Student: The target is the molybdopterin synthase catalytic subunit from Pentapetalae. Where does our antibody Fv sit on it?

Target sequence: MNSEDKTLVEIVDENKQIELAKYINYVSAPQAGAIATFSGTTRDTFEGKTVVELRYEAYVPMAIRNLKSICSSARSSWDLHSIAVAHRVGLVPVGETSVFISVSATHRADALDACKFLIDEL

Starting Fv: VH: EVQLVQSGAEVKKPGASVKVSCKASGYTFLFHYMHWVRQAPGQGLEWIGGINPFNGETFYRRKFQGRVTMTADTSTSTVYMELSSLRSEDTAVYYCARTNRIFIYVFNYWGQGTLVTVSS VL: DVQVTQSPSSLSASVGDRVTITCRSSQSALDSNGNNLLSWYLHKPGKAPQLLIYEADDHRSGVPDRFSGSGSGTDFTLTISSLQPEDFATYYCQQYRDGTFTFGQGTKVEIK

Computed backbone of the complex, before any changes:
């Protein structure tokens, strides 16, 4: 089993919105019976203090490596087909998606449980 | 594996300062706020403050304002908390705690704790 | 300033018992989106605190189903439906509001 078959991790620039359909399409496959997704949005209770900003390009390769490591942990626990994670950097406006997770699997329990794990361990 | 590894126990006299370290690994250091929480003997947990390691911005509980300084060293992925003008009531176990990336009001990973004892 | 009070301060219980802990705040935990910014932690001597529940009723992945959270606004409850040997610990609720984190004073659950 190749753990790198279909794992996509992207850091999305501050000036771009996360295109959710891209990541849902990436994890779609005829042999995958379930897709679980999560969209983390910026909440208005966090203005001024709570938004994490990333403006240093040297950290992007490390961020991708670390997110891929978390995805690999999910694959060790559940039987998954594809994983996609998009993480937007900088100041994300209230109501816009800052993190998007998409997981596909043959069985919905695996997809849902792995998605929950990724949400909670970020 | 996310890990927060703190420096060892300290014994200090009243009036001194203590600096506790928290070294982070297994995640992107700049993505997450780091906080400090303490527990005095026989007491509950008490939040002290936090730091955004990306820009160095700090947030201190008013009770500690003027006595606490938090800093971050991105080259070593380490956060420091320095507490000055120590008193006996500052005797406590000090924990660093990392927030979840999405739910920033939640501490999902904690250091092992550092005992600071202030005694004459 | 937010004040968070837990009840009871301590209790004694046996394995298999149902345990209920309450948490009351002087200010609402609801954010503008209707989410309760209240969490529950388990803490054993010599160990780091462990997150159990966030947003009042959501489990952290891997937390056993016997733990459940409920409540809204200012009144919250943690329930352990059937106490296990590993559940003897001190439990804390924690509210986030306006940039400040406030813990309750804790509830110690002891072996009877």
């Amino acid at each position: 089993m190749n753990s790198e078959d279909k794992t996509l991790v992207e850091i999305v620039d501050e000036n771009k919105q996360i295109e959710l359909a891209k990541y849902i399409n990436y994890v779609s496959a005829p042999q995958a019976g379930a897709i679980a997704t999560f969209s983390g949005t910026t909440r208005d209770t966090f203005e001024g203090k709570t938004v994490v900003e990333l403006r240093y390009e040297a950290y992007v390769p490390m961020a991708i490596r670390n997110l891929k490591s978390i995805c690999s942990s999910a694959r060790s626990s559940w039987d998954l087909h594809s994983i996609a994670v998009a993480h937007r950097v900088g100041l994300v406006p209230v109501g816009e998606t800052s993190v998007f997770i998409s997981v596909s699997a043959t069985h919905r329990a695996d997809a849902l449980d792995a998605c929950k794990f990724l949400i909670d361990e970020l | 594996e996310v890990q927060l590894v703190q420096s060892g126990a300290e014994v200090k006299k009243p009036g001194a300062s203590v600096k506790v370290s928290c070294k982070a690994s297994g995640y992107t250091f700049l993505f997450h706020y780091m906080h400090w929480v303490r527990q005095a003997p026989g007491q509950g947990l008490e939040w002290i403050g936090g730091i955004n390691p990306f820009n160095g911005e700090t947030f201190y509980r008013r009770k500690f304002q003027g006595r606490v300084t938090m800093t971050a060293d991105t080259s070593t992925s380490t956060v420091y908390m320095e507490l000055s003008s120590l008193r006996s009531e500052d005797t406590a176990v000090y924990y660093c705690a990392r927030t979840n990336r999405i739910f920033i009001y939640v501490f999902n990973y904690w250091g092992q704790g550092t005992l600071v004892t202030v005694s004459s | 300033d937010v004040q968070v009070t837990q009840s009871p301060s301590s209790l004694s219980a046996s394995v298999g018992d149902r345990v209920t802990i309450t948490c009351r705040s002087s200010q609402s935990a609801l954010d503008s989106n209707g989410n309760n910014l209240l969490s529950w932690y388990l803490h054993k001597p010599g160990k780091a605190p462990q997150l159990l529940i966030y947003e009042a009723d959501d489990h952290r992945s891997g937390v056993p189903d016997r733990f459940s959270g409920s409540g809204s606004g200012t009144d919250f409850t943690l329930t352990i439906s059937s106490l296990q040997p590993e559940d003897f610990a001190t439990y804390y609720c924690q509210q986030y509001r306006d940039g400040t984190f406030t813990f309750g004073q804790g509830t110690k659950v002891e072996i009877k």

Tutor: It covers strands, loops and helices, including the end of the target chain shown. All structures and binding effects here are computed, and none has been tested experimentally. HC and LC mark the binder's heavy and light chains, each numbered sequentially.

Student: Is the HC Asn100Thr design a stronger binder than the start?

Tutor: No, it is predicted to be weaker. In CDR-H3, asparagine hydrogen-bonds to the backbone of target Ile119, Asp120 and Leu122. The shorter, branched threonine may not reach, though its placement is uncertain.

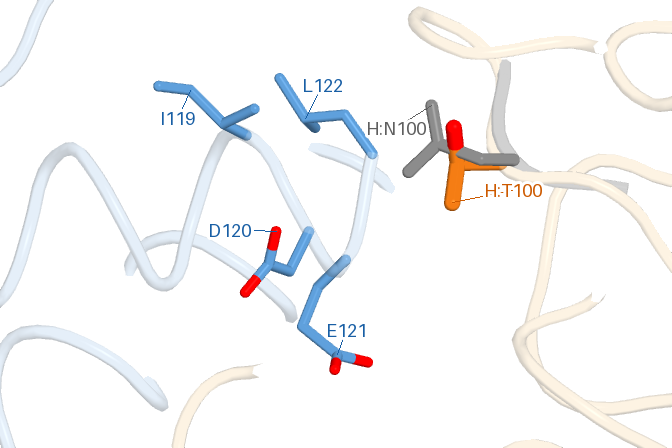
HC Asn100Thr, with the old side chain gray, the new one orange, and target Ile119 to Leu122 blue. Only one of the repeated predictions is pictured each time, with dashes for its possible hydrogen bonds; a bond that most other predictions lack is treated as absent in the text.

Student: Does LC Ser61Val reduce binding?

Tutor: Yes, it reduces predicted binding. This CDR-L2 serine nestles against target Lys116, Phe117 and Asp120, its backbone hydrogen-bonding to Asp120. Valine may crowd that spot, but there is no reliable structure to confirm it.

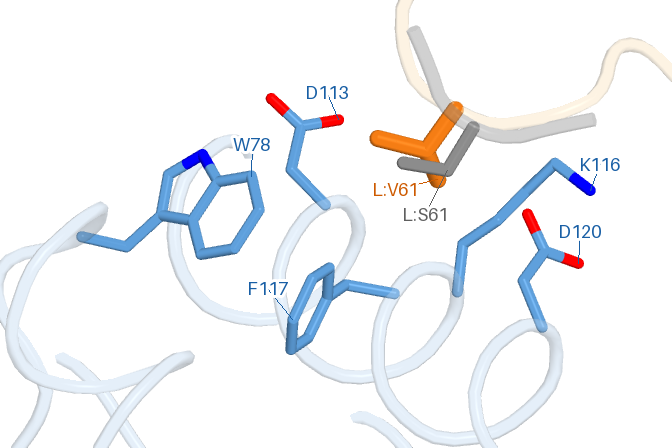
LC Ser61Val near target Lys116, Phe117 and Asp120.

Student: Would HC Phe103Tyr bind any differently?

Tutor: No, essentially no differently in the model. Either ring at this CDR-H3 position rests on target Ile119. Tyrosine also meets target Arg43, without evident benefit.

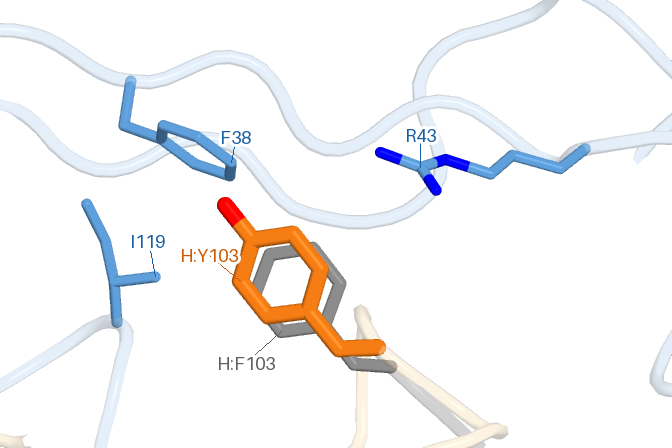
HC Phe103Tyr with target Phe38, Arg43 and Ile119.

Student: Suppose HC Arg101Trp is introduced. What happens to binding?

Tutor: Little change is predicted. Both CDR-H3 side chains hydrogen-bond to target His87 and lie against it and Leu122, suggesting that the positive charge is dispensable.

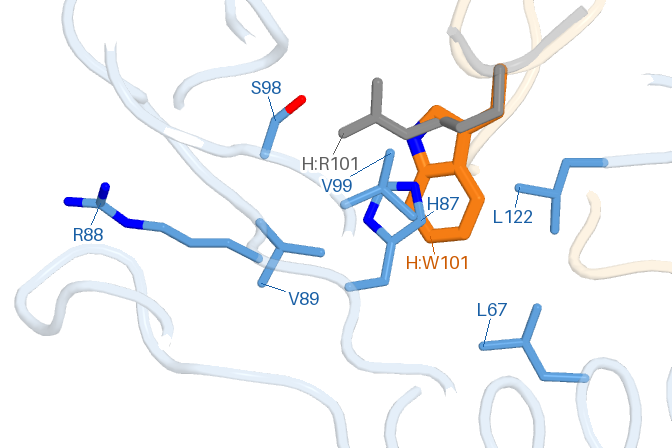
HC Arg101Trp near target His87 and Leu122.

Student: Does HC Phe54Ala cost us anything?

Tutor: No, it gains predicted binding and becomes the running best. The CDR-H2 phenylalanine lies along target Leu54, Arg55 and Tyr56, whereas alanine touches target Glu53. Perhaps a small residue lets the loop settle better, but the contacts alone don't explain the gain.

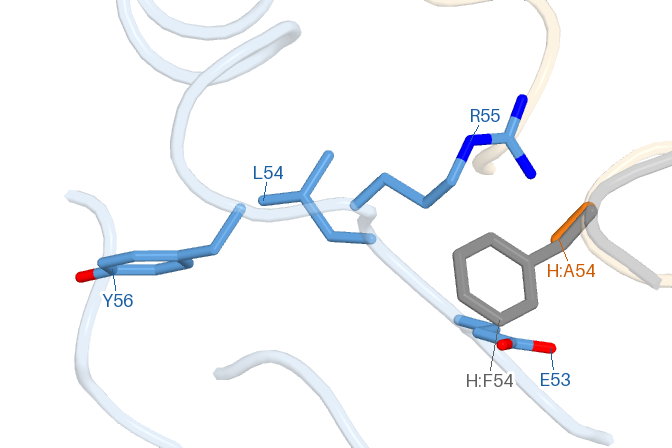
HC Phe54Ala beside target Glu53 to Tyr56.

Student: Is the HC Thr28Leu design stronger than that running best?

Tutor: No, it is predicted to be far weaker. The CDR-H1 threonine touches Ala63 and hydrogen-bonds to Asn66 on a target helix. Leucine touches both and target Leu67, but cannot form that bond. Binder contacts with target Arg43, Thr45 and Lys116 also disappear, so its bulk may shift the Fv.

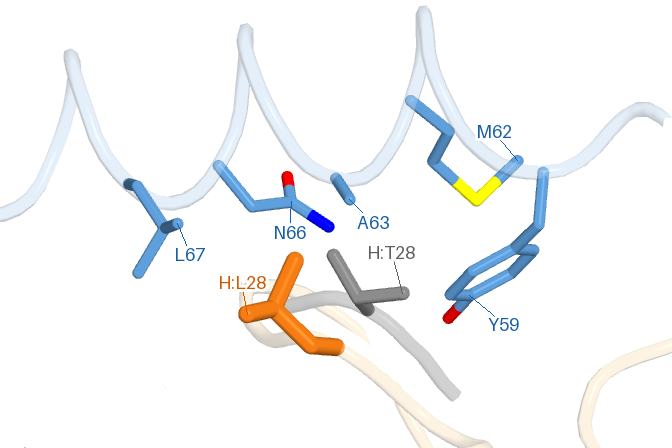
HC Thr28Leu with target Ala63, Asn66 and Leu67.

Student: Does HC Arg98Met reduce binding?

Tutor: Yes, sharply, according to the prediction. This CDR-H3 arginine hydrogen-bonds to the backbone of target Glu121 and Leu122. Methionine's side chain cannot donate such bonds, a plausible cause, although its position is unresolved.

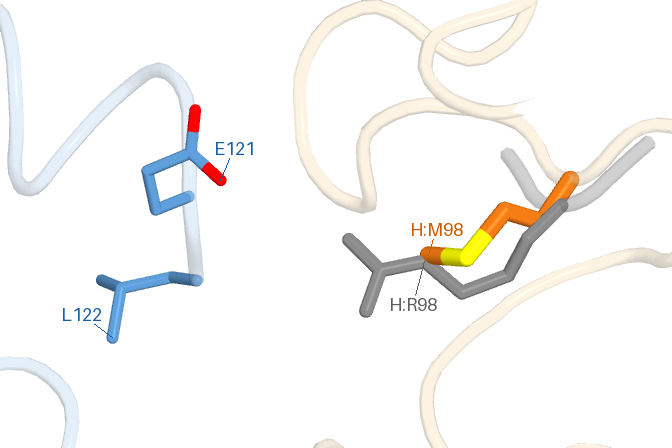
HC Arg98Met beside target Glu121 and Leu122.

Student: Would HC Asn52Phe bind any differently from the running best?

Tutor: Yes, far more weakly in the model. The CDR-H2 asparagine only grazes target Val51, so lost contact hardly explains it. A large ring might distort the loop, but this design yields no trustworthy arrangement.

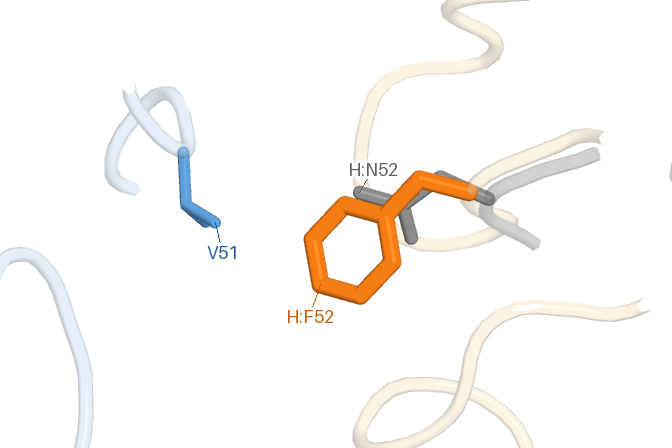
HC Asn52Phe near target Val51.

Student: Suppose we introduce HC Ile102Phe. What happens?

Tutor: Binding is predicted to improve, and the substitution is carried forward. In CDR-H3, isoleucine contacts Phe38 and Val99 on the target's strands. Phenylalanine keeps those and reaches target Gly40, Ile101, Ile119 and Leu122, apparently filling a hydrophobic hollow more completely. HC Phe31 also gains contact with target Val89, and HC Arg101 a hydrogen bond to target Ser98, while contacts with target Arg43 and Thr45 slip away.

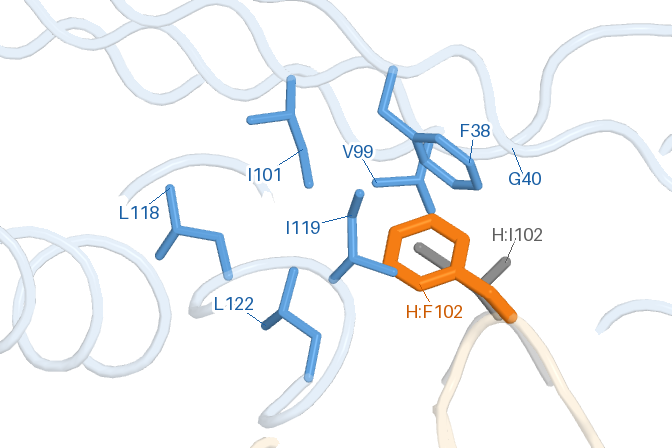
HC Ile102Phe among target Phe38, Gly40, Val99, Ile101, Ile119 and Leu122.

Student: Does HC Ile104Glu cost any binding?

Tutor: No, computed binding rises, making this the running best. The CDR-H3 isoleucine just brushes target Thr45, and glutamate has no lasting target contact, so no new interaction accounts for it. A charged residue may simply suit a position facing water.

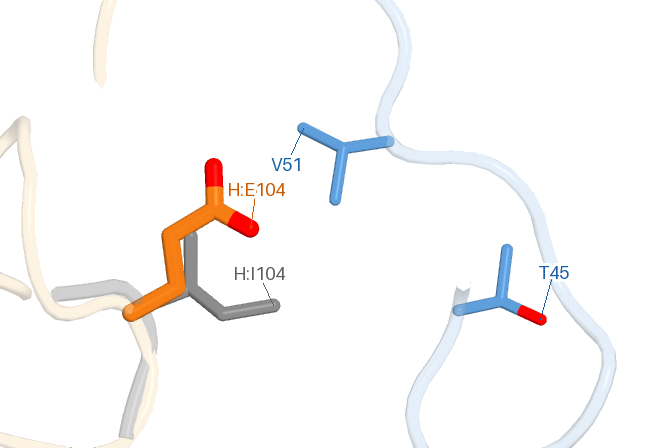
HC Ile104Glu near target Thr45 and Val51.

Student: Is the HC Asn100Gln design stronger than the running best?

Tutor: No, it is expected to be far weaker. Glutamine keeps the bond to the backbone of target Ile119 but loses those to Asp120 and Leu122. HC Asn108 also loses its bond to target Leu122, and neighboring CDR-H3 packing loosens. With threonine also faring worse, this position seems to need an amide of asparagine's length.

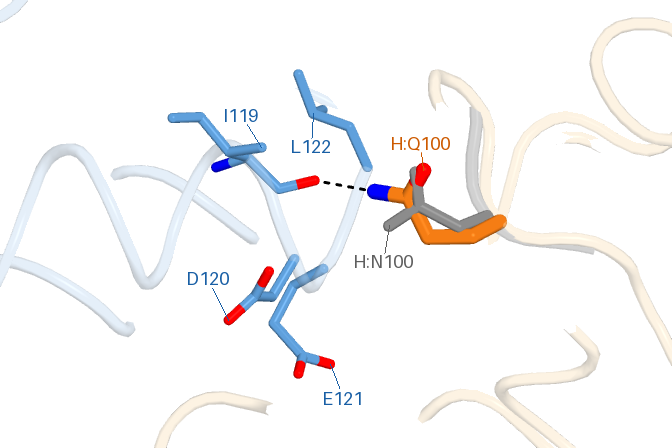
HC Asn100Gln beside target Ile119 to Leu122.

Student: Does LC Arg60Asn reduce binding?

Tutor: Yes, predicted binding falls steeply. The CDR-L2 arginine forms a salt bridge with target Glu121, while the short, neutral asparagine merely skims target Asp120. Losing the charge pair probably unsettles the surroundings, since HC Tyr109 stops packing against target Glu121, and LC Ser61 against target Phe117.

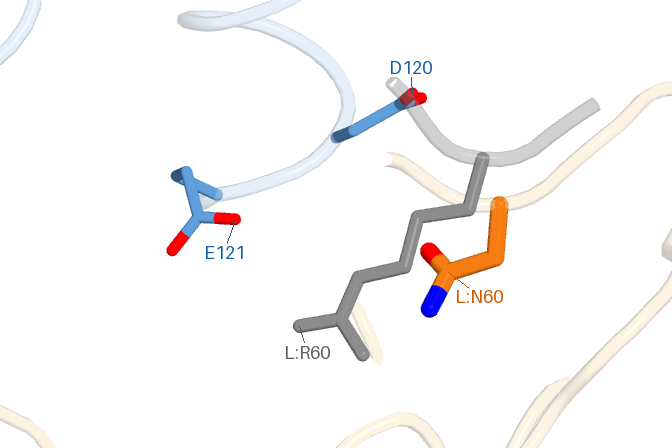
LC Arg60Asn with target Asp120 and Glu121.

Student: Would HC Thr58Asn bind any differently?

Tutor: No, the prediction is essentially unchanged. Neither residue makes sustained contact with the target from this CDR-H2 position.

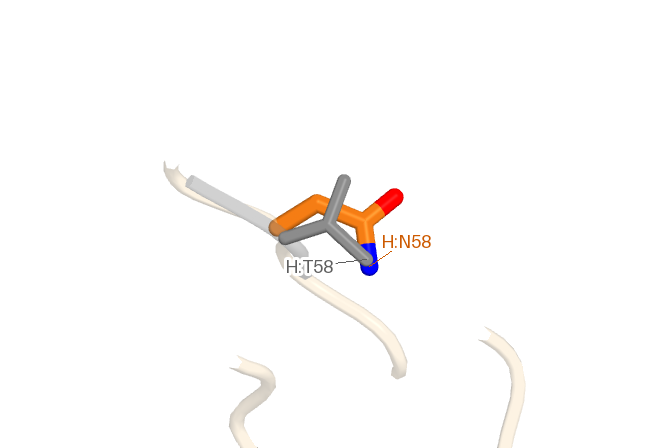
HC Thr58Asn, with no target residue close enough to draw.

Student: Suppose HC Tyr33His goes in. What happens to binding?

Tutor: Probably little change, by the model. The CDR-H1 tyrosine lightly touches target Thr50 and Val51, and histidine only Thr50, so there seems little to lose.

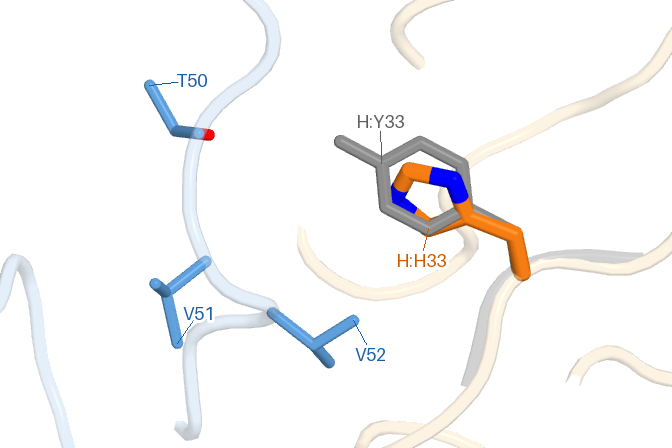
HC Tyr33His near target Thr50, Val51 and Val52.

Student: Does LC Tyr96Ser cost us anything?

Tutor: Yes, predicted binding drops. The CDR-L3 tyrosine leans on Phe46 in a target loop, an aromatic contact that serine gives up. New contacts from HC Phe31 to target Tyr56 and HC Ala54 to target Arg55 apparently fail to compensate.

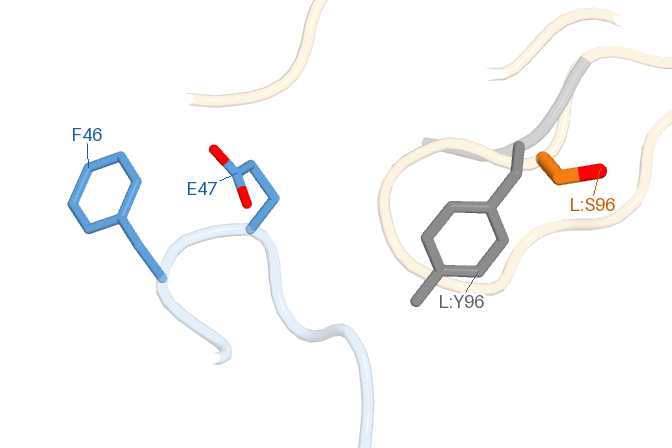
LC Tyr96Ser beside target Phe46 and Glu47.

Student: Is the HC Phe31Tyr design a stronger binder?

Tutor: No, it is modelled as far weaker. The CDR-H1 phenylalanine fits among target Leu54, Ala63, His87 and Val89. Tyrosine loses His87 and Val89, though HC Glu104 now touches target Thr50. The pocket may lack room or a polar partner for the hydroxyl.

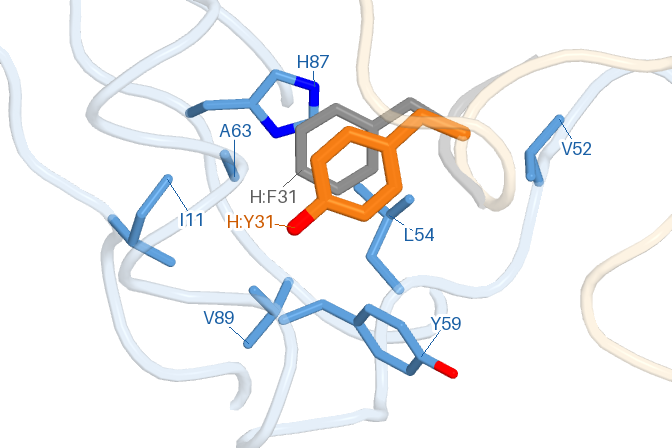
HC Phe31Tyr among target Leu54, Ala63, His87 and Val89.

Student: Which design is best overall?

Tutor: The one carrying HC Phe54Ala, Ile102Phe and Ile104Glu. It is predicted to bind far better than the start, with moderate confidence in its interface.

Its sequence: VH: EVQLVQSGAEVKKPGASVKVSCKASGYTFLFHYMHWVRQAPGQGLEWIGGINPANGETFYRRKFQGRVTMTADTSTSTVYMELSSLRSEDTAVYYCARTNRFFEYVFNYWGQGTLVTVSS VL: DVQVTQSPSSLSASVGDRVTITCRSSQSALDSNGNNLLSWYLHKPGKAPQLLIYEADDHRSGVPDRFSGSGSGTDFTLTISSLQPEDFATYYCQQYRDGTFTFGQGTKVEIK

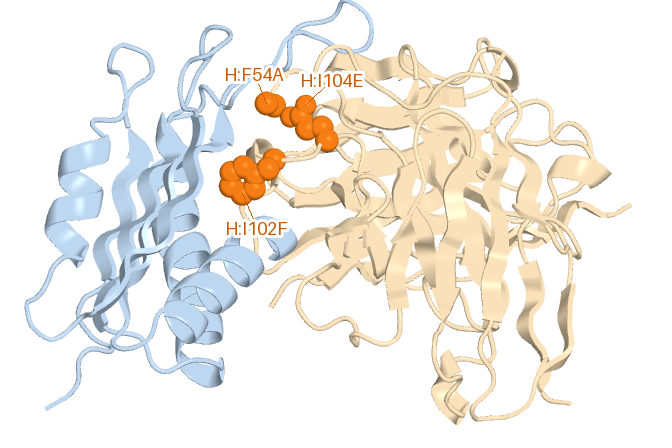
The final complex, with the target pale blue, the binder pale orange, and HC Phe54Ala, Ile102Phe and Ile104Glu as orange spheres.

Student: What does this target want from a binder?

Tutor: The predictions favor well-fitted aromatic rings: HC Phe102 against the target's hydrophobic strands, HC Phe31 by target His87 and Val89, and LC Tyr96 on target Phe46. They also favor precise polar partners: HC Arg98 and Asn100 for the backbone at the target chain's end, LC Arg60 for target Glu121, and HC Thr28 for target Asn66. At the margins, they prefer small alanine at HC 54 and charged glutamate at HC 104.

They argue against removing those polar interactions, changing the reach of HC 100, adding a hydroxyl at HC 31, or placing larger hydrophobic side chains at HC 28, HC 52 or LC 61.